Minibinder edits against a probable chorismate pyruvate-lyase

The target was a probable chorismate pyruvate-lyase from Aliidiomarina. Its site combined the N-terminal loop with a helical stretch and its flanking loops, offering both nonpolar and acidic side chains.

Target sequence: MVPNWQEPAQRIHGNLSSWLLDPGSLTAKLKGLSQSFHVELLFQREQACQPHEMDFLDINPNTPTLVREVLLHCDQTPWVYARSVIPLTALSAADQTLAKMGTNPLGEQLFTRAGIQPGRIQVASFGPQTRPGRLNTRYFQTKETLWGRRRLFHLQQGAISVAEVFLSPSPCYAKGST

Starting binder, 63 residues: MSELTYFYNSNGSLFVYFDGYIFLYAGRKKSWYVWDAEGDIELDIKDFQKELAYVIEEVARRQ

Modelled complex:
């Protein structure tokens, strides 16, 4: 199922929207809210991206892309599934470290490197049959709808995309107030 | 006949689910593409011209 990525609605309120629309580094926010933080690499390889990613990046489907998926663990529990799509044509020699991140958090690199310009945030929901939904069910035995965000990050030679889907333990789903 | 559903994204591109395929009109490229049902494998749009003609006509009819 292709996510229906939309611009955020005007006058977004509540804890979920404050997390989805936070313009800063999610990695820095997660580290600040937890006593331990680590990245679990699910995979990183050159492969075709999906149609909504090709469209978002404004690339052709046969453009070589590096695809990276991780889980961001806070206090030994996965709070975030993240998927990055990195067209190889967007990388200069100075950007090669982005392609070799391993278990290093990509989000911190994107907000600290000179010459990287973050794009606007889009949001979407993810049902239990989506990849983040199936991961969430496997970890937490729930079939609730999840929420995620994505952005472009503009480099000198092109853009990369980063999507982050909040899993059930994330504080963004806490009821009441923040 | 197969059901057809569609949506436009915030970039003005059109995604159409029809006959077990995903058709995409990429608004910036002004070109059609087609993928398998999961969106994992791009297919050759030239092999889908009858389906595409129906997709174009049906989306236009619903607007």
């Amino acid at each position: 199922m292709v996510p229906n990525w939309q611009e955020p609605a005007q006058r977004i309120h509540g804890n979920l929207s404050s997390w989805l629309l936070d313009p800063g580094s999610l990695t820095a926010k997660l580290k600040g809210l937890s006593q331990s933080f680590h990245v679990e690499l699910l995979f990183q390889r050159e492969q075709a991206c999906q149609p909504h990613e090709m469209d978002f990046l404004d690339i052709n489907p046969n453009t070589p892309t590096l695809v990276r998926e991780v889980l961001l663990h806070c206090d030994q529990t996965p709070w975030v599934y993240a998927r990055s799509v990195i067209p190889l044509t967007a990388l200069s020699a100075a950007d090669q470290t982005l392609a070799k991140m391993g278990t290093n958090p990509l989000g911190e690199q994107l907000f600290t490197r000179a010459g990287i310009q973050p794009g606007r945030i889009q949001v979407a929901s993810f049902g239990p049959q989506t990849r983040p939904g199936r991961l969430n069910t496997r970890y937490f035995q729930t079939k609730e709808t999840l929420w995620g965000r994505r952005r472009l990050f503009h480099l000198q030679q092109g853009a990369i995309s980063v999507a982050e889907v909040f899993l059930s333990p994330s504080p963004c789903y806490a009821k009441g107030s923040t | 006949m197969s059901e057809l559903t569609y949506f436009y994204n915030s970039n003005g591109s059109l995604f159409v689910y029809f006959d077990g395929y995903i058709f995409l009109y990429a608004g910036r490229k002004k070109s059609w593409y087609v993928w398998d049902a999961e969106g994992d494998i791009e297919l050759d749009i030239k092999d889908f011209q009858k389906e595409l003609a129906y997709v174009i006509e049906e989306v236009a009819r619903r607007q």

All structures and outcomes here were computed predictions for the interface, not measurements. Each mutant was made from the best design so far, the incumbent, and compared with it. Residues belong to the binder unless marked as the target's.

1. Tyrosine 8 to tryptophan, serine 10 to glycine and phenylalanine 15 to methionine together reduced predicted binding. Phe15, on the second strand, had lain against target Val2, Pro51, His52 and Asp55, spanning both parts of the site. Ser10 had hydrogen-bonded to target Gln122, while Tyr8 was peripheral. Losing the bridging ring was a plausible cause, but the mutant could not be placed reliably and no edit was tested alone.

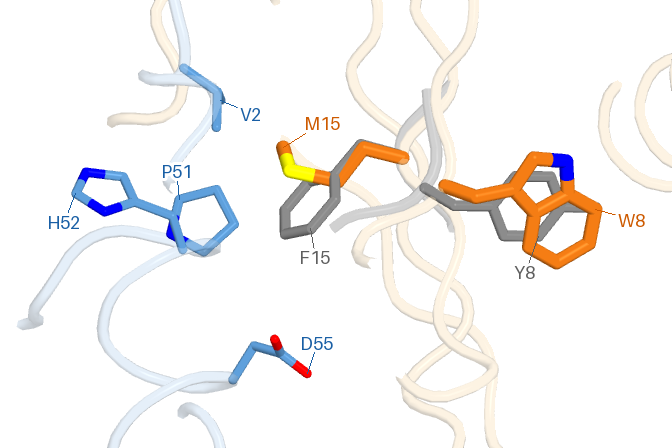
Phenylalanine 15 to methionine and tyrosine 8 to tryptophan, overlaid on the earlier pose, with old side chains gray, new ones orange and target Val2, Pro51, His52 and Asp55 blue. Each close-up shows one of several predicted models, with close polar atoms joined by dashes; the description keeps to bonds found in a majority of the models.

2. Tyrosine 33 to phenylalanine scored below the incumbent, still the starting design. Tyr33, on the fourth strand, had rested on target Met54 and Pro61. Without its hydroxyl, the binder's position became uncertain, although no hydrogen bond to the target had been seen that would explain this.

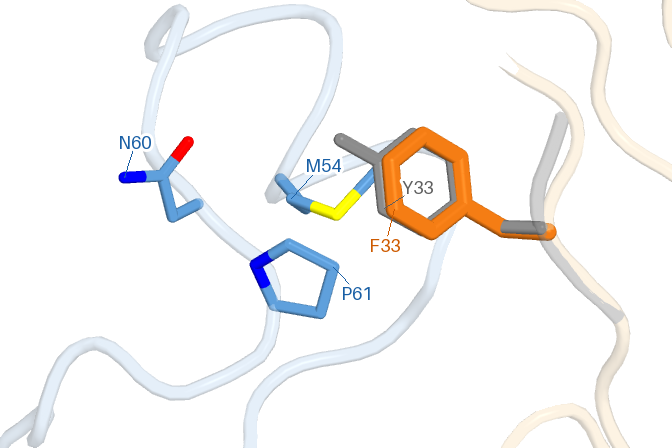
Tyrosine 33 to phenylalanine, with target Met54, Asn60 and Pro61.

3. Glutamate 42 to proline was predicted to strengthen binding greatly, and the mutant became the incumbent. In this loop, Glu42 had touched target Pro61; Pro42 kept that contact and added target Ala48. Elsewhere, Trp35 gained packing with target Gln50, Lys29 with target Asp58, and Asn11 formed a hydrogen bond to target Gln122. Proline's nonpolar ring probably suited this patch better than a carboxylate, and its restricted backbone may have steadied the loop.

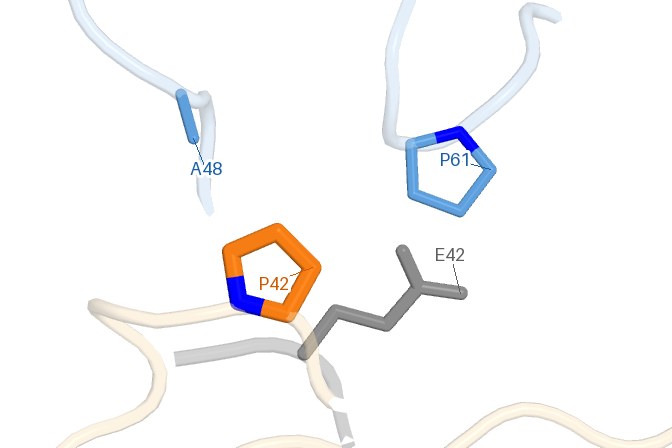
Glutamate 42 to proline, with target Ala48 and Pro61.

4. With tyrosine 8 to threonine, asparagine 11 to leucine and tryptophan 35 to threonine, the mutant scored far below the incumbent. No dependable binding arrangement emerged. Trp35, on the fourth strand, had covered target Gln50, Pro51, Met54 and Pro61, a surface too broad for threonine. That seemed the likeliest cost, though Asn11 had also bonded to target Gln122, and the Tyr8 backbone to target Gln6.

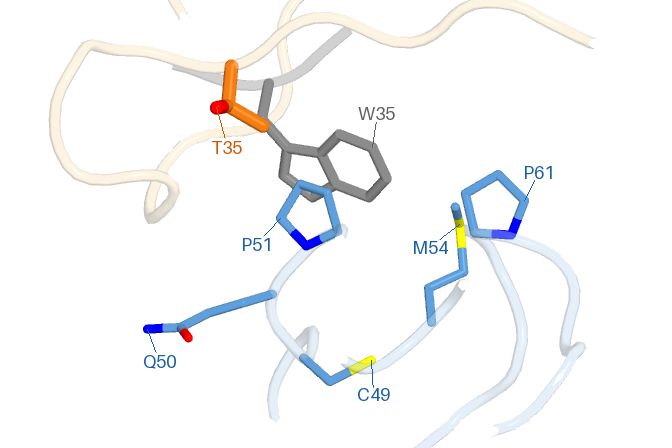
Tryptophan 35 to threonine, with target Cys49, Gln50, Pro51, Met54 and Pro61.

5. Serine 10 to aspartate, tyrosine 17 to glutamate and tyrosine 33 to phenylalanine improved predicted binding, and all three were carried forward. Loop position 10 exchanged contacts with target Trp5, Gln6 and Gln122 for a hydrogen bond to the backbone of target Glu7, despite their like charges. Glu17, on the second strand, preserved the hydrogen bond to the backbone of target Val2 and also reached target Met1. Phe33 packed as tyrosine had. Trp35 gained a hydrogen bond to the backbone of target Cys49, and Phe15 a contact with target Asp55, while Tyr8 and Asn11 lost their hydrogen bonds. No single edit could be credited.

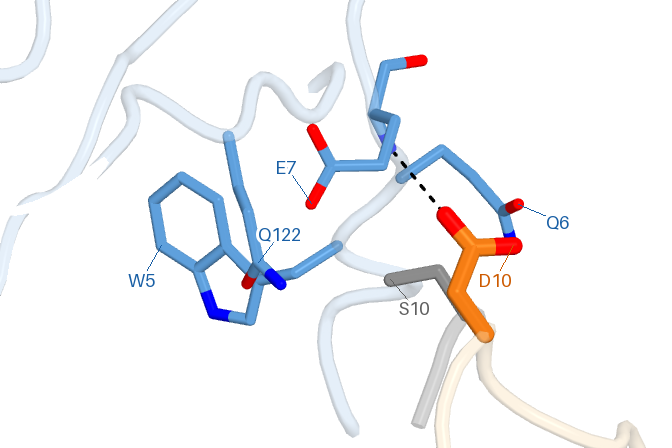
Serine 10 to aspartate, with target Trp5, Gln6, Glu7 and Gln122.

6. Glutamate 38 to glutamine, glycine 39 to methionine and proline 42 to glutamine were expected to hurt binding badly. Loop positions 38 and 39 went from marginal contact to none that persisted. Gln42 retained target Pro61 but lost target Ala48, and Trp35 lost its contacts with target Cys49, Gln50 and Pro61. This fitted the idea that Pro42 helped seat Trp35, although the other edits may have contributed.

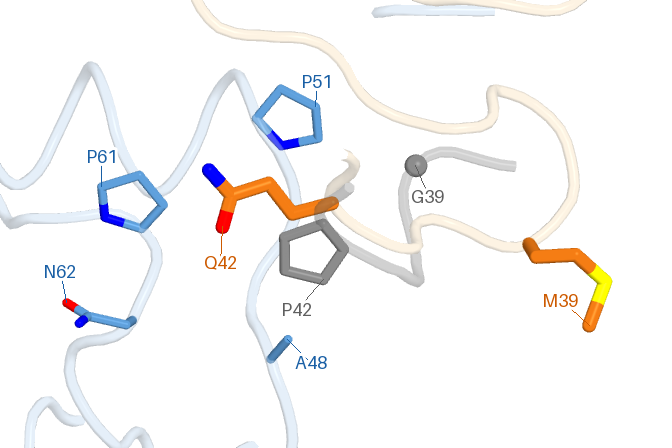
Proline 42 to glutamine and glycine 39 to methionine, with target Ala48, Pro51, Pro61 and Asn62.

7. Phenylalanine 33 to tyrosine left predicted binding essentially unchanged, so Phe33 stayed. Either ring lay against target Met54 and Pro61. The hydroxyl's value in mutant 2 apparently depended on the surrounding sequence, and the gain in mutant 5 probably came from position 10, position 17 or both.

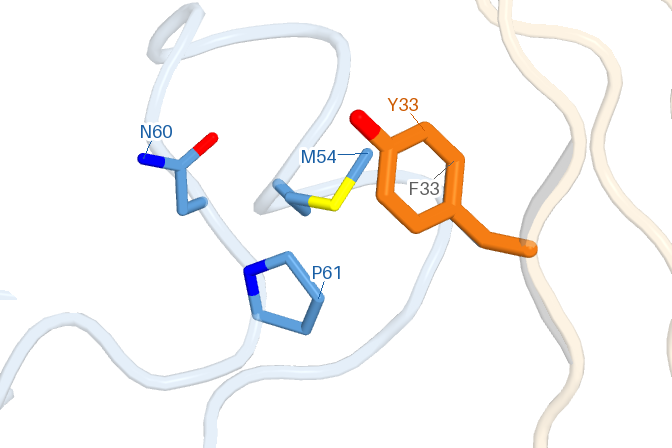
Phenylalanine 33 to tyrosine, with target Met54, Asn60 and Pro61.

8. Lysine 29 to asparagine sharply reduced predicted binding. From its loop, Lys29 had formed a salt bridge with target Asp58 and leaned on target Ile59. The shorter, neutral asparagine only grazed target Asn60. A new salt bridge between Asp40 and target Arg131 did not compensate, suggesting that lysine's charge and reach mattered here.

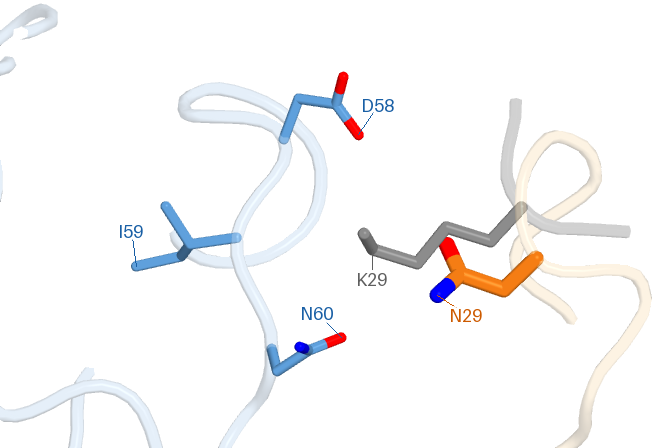
Lysine 29 to asparagine, with target Asp58, Ile59 and Asn60.

9. Aspartate 10 to leucine scored about level with the incumbent and was not adopted. Leucine gave up the hydrogen bond to target Glu7, removed the neighboring like charges, and settled against target Gln6, Glu7 and Gln122. These gains and losses may have canceled out.

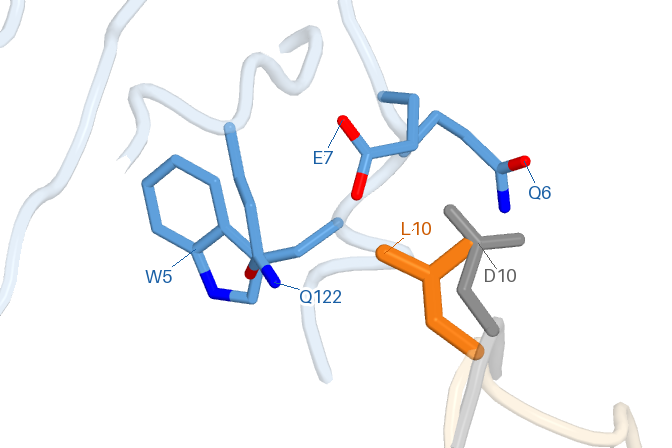
Aspartate 10 to leucine, with target Trp5, Gln6, Glu7 and Gln122.

10. Phenylalanine 7 to valine was predicted to weaken binding severely. On the first strand, Phe7 had packed against target Val2 and Asn4, whereas valine scarcely reached the latter. Glu17 also lost target Met1, Leu24 lost target Pro51, and Trp35 lost its bond to target Cys49, although the Gly39 backbone gained one to target Gln50. The large ring therefore appeared to help position the whole sheet.

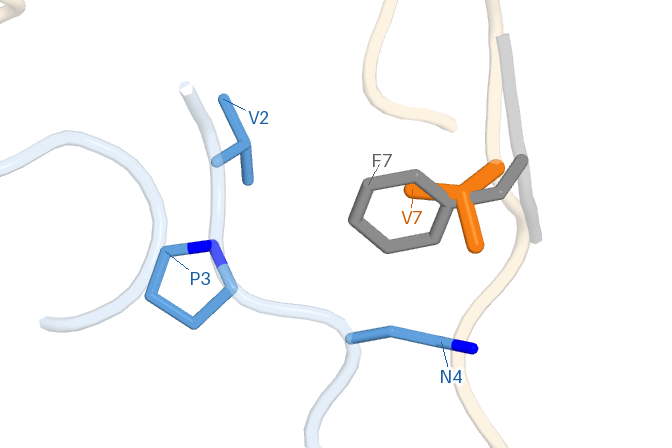
Phenylalanine 7 to valine, with target Val2, Pro3 and Asn4.

11. Glutamate 17 to isoleucine, alanine 26 to valine and glutamate 38 to lysine together scored far below the incumbent. Ile17, whose side chain cannot form hydrogen bonds, kept none of Glu17's hold on target Met1 and Val2. Positions 26 and 38 stayed marginal. Around target Asp55, Asn11 gained a hydrogen bond and Arg28 a salt bridge, while Phe15 lost contact. Releasing the target's N-terminus was a likely, though unisolated, cause.

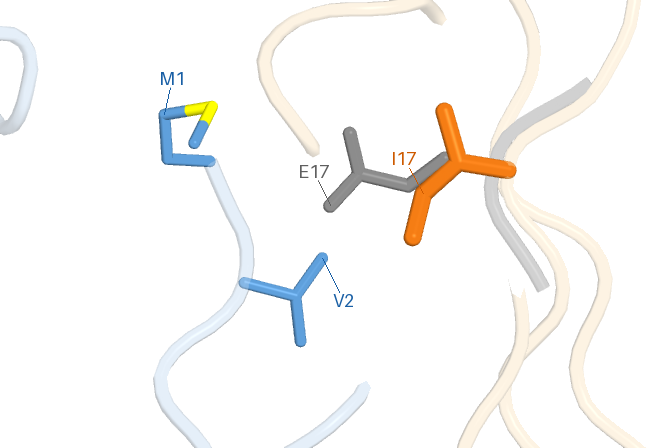
Glutamate 17 to isoleucine, with target Met1 and Val2.

12. Glycine 39 to aspartate was expected to hurt binding. Glycine had skimmed target Cys49, Gln50 and Pro51; aspartate made no lasting contact, though Asp40 gained packing with target Gln50. The contacts did not explain the drop, but the loop may have needed glycine's backbone freedom.

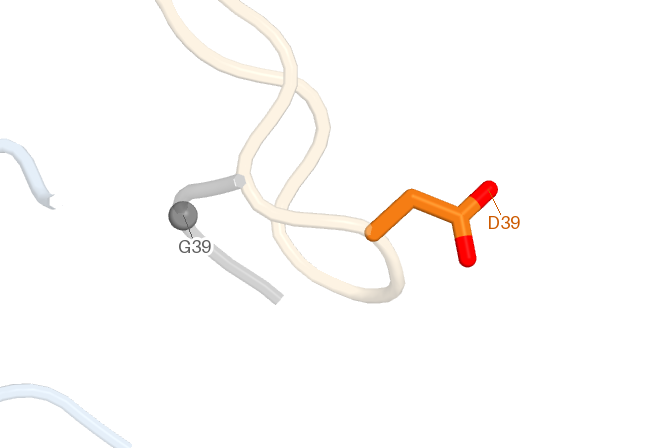
Glycine 39 to aspartate, with the old binder overlaid on the new pose and no target residue near enough to draw.

13. With phenylalanine 7 to arginine, glutamate 17 to asparagine and phenylalanine 33 to leucine, predicted binding was greatly reduced. The mutant's placement was too uncertain to assign contacts. Phe7 and Glu17 had both held target Val2, and Phe33 had covered target Met54 and Pro61, so both parts of the interface may have been disturbed at once.

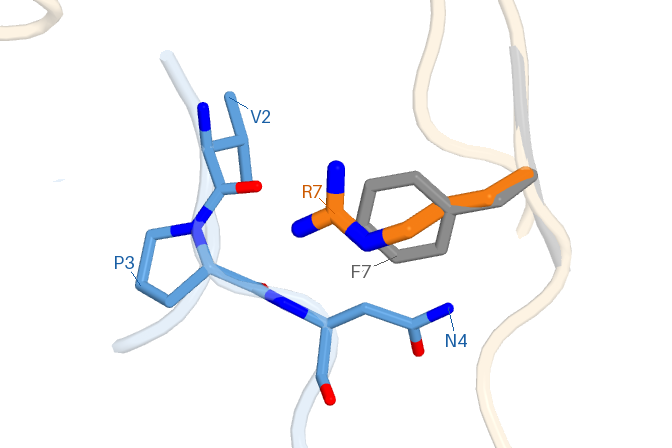
Phenylalanine 7 to arginine, overlaid on the earlier pose, with target Val2, Pro3 and Asn4.

14. Arginine 28 to glutamate was predicted to weaken binding. Arg28, in a loop, had hydrogen-bonded to the backbone of target Asp55 and lain against target Asp58. Glutamate only brushed the latter, and Trp35 lost target Pro61. A carboxylate cannot donate that hydrogen bond and was probably repelled by this acidic patch.

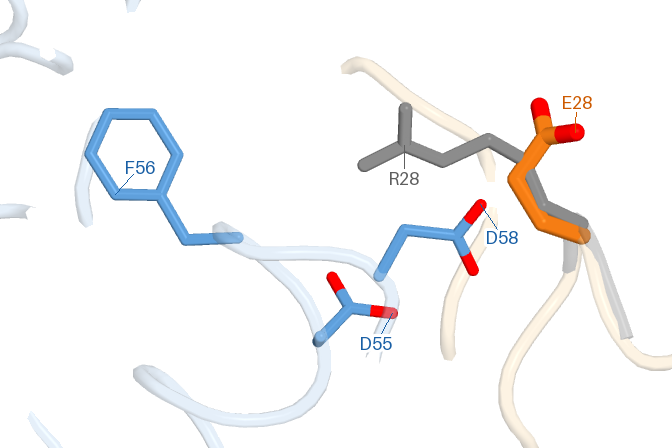
Arginine 28 to glutamate, with target Asp55, Phe56 and Asp58.

15. Aspartate 10 to glutamate, alanine 26 to phenylalanine and glutamate 38 to arginine gave a mutant that scored far below the incumbent. Glu10 behaved much like aspartate, with added packing against target Glu7. Phe26, on the third strand, reached target Met54, Asp55 and Asp58, but Lys29 lost its salt bridge to that last residue, and Arg38 brought positive charge near target Arg134. The electrostatic costs may have outweighed the extra packing.

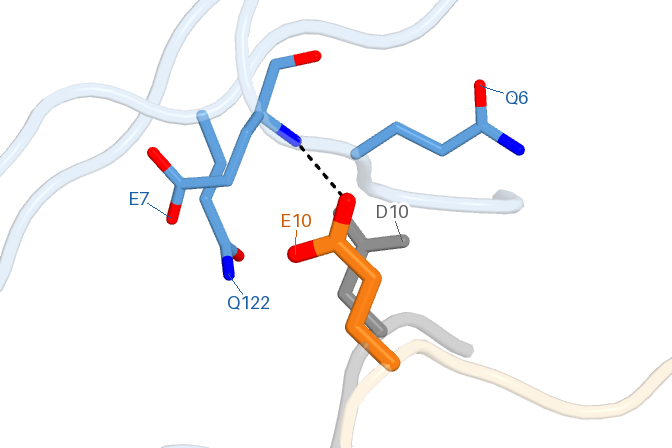
Aspartate 10 to glutamate, with target Gln6, Glu7 and Gln122.

The best design was mutant 5, which scored far above the start and had a confidently predicted interface. It carried serine 10 to aspartate, tyrosine 17 to glutamate, tyrosine 33 to phenylalanine and glutamate 42 to proline.

Final sequence: MSELTYFYNDNGSLFVEFDGYIFLYAGRKKSWFVWDAEGDIPLDIKDFQKELAYVIEEVARRQ

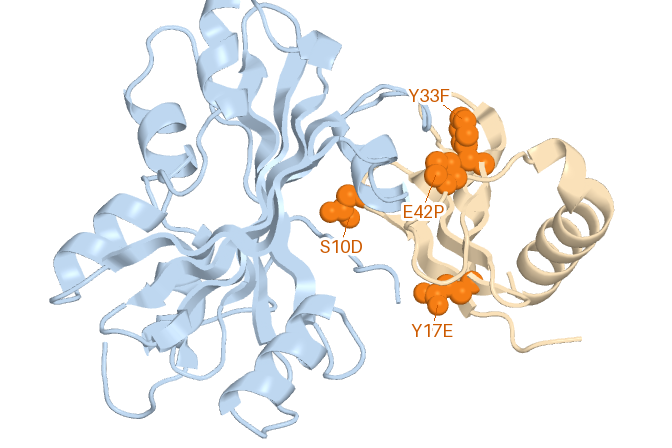
The final complex, with the target pale blue, the binder pale orange and side chains that differ from the start as orange spheres.

Overall, the predictions favored a sheet presenting large aromatic side chains: Phe7 on the target's N-terminal loop, Phe15 between the two parts of the site, and Trp35 over target Pro51, Met54 and Pro61. Around these, they favored proline at 42 beside target Ala48, a hydrogen-bonding side chain at 17 long enough to reach target Val2, and long, positive side chains at 28 and 29 facing target Asp55 and Asp58. In the final design, position 33 accepted phenylalanine or tyrosine, and position 10 aspartate or leucine. The predictions disfavored shrinking Phe7, removing the positive charge at 28 or 29, and replacing Gly39 with aspartate. On the weaker evidence of combined edits, they also disfavored losing the rings at 15 and 35, adding bulk at 26 and placing positive charge at 38.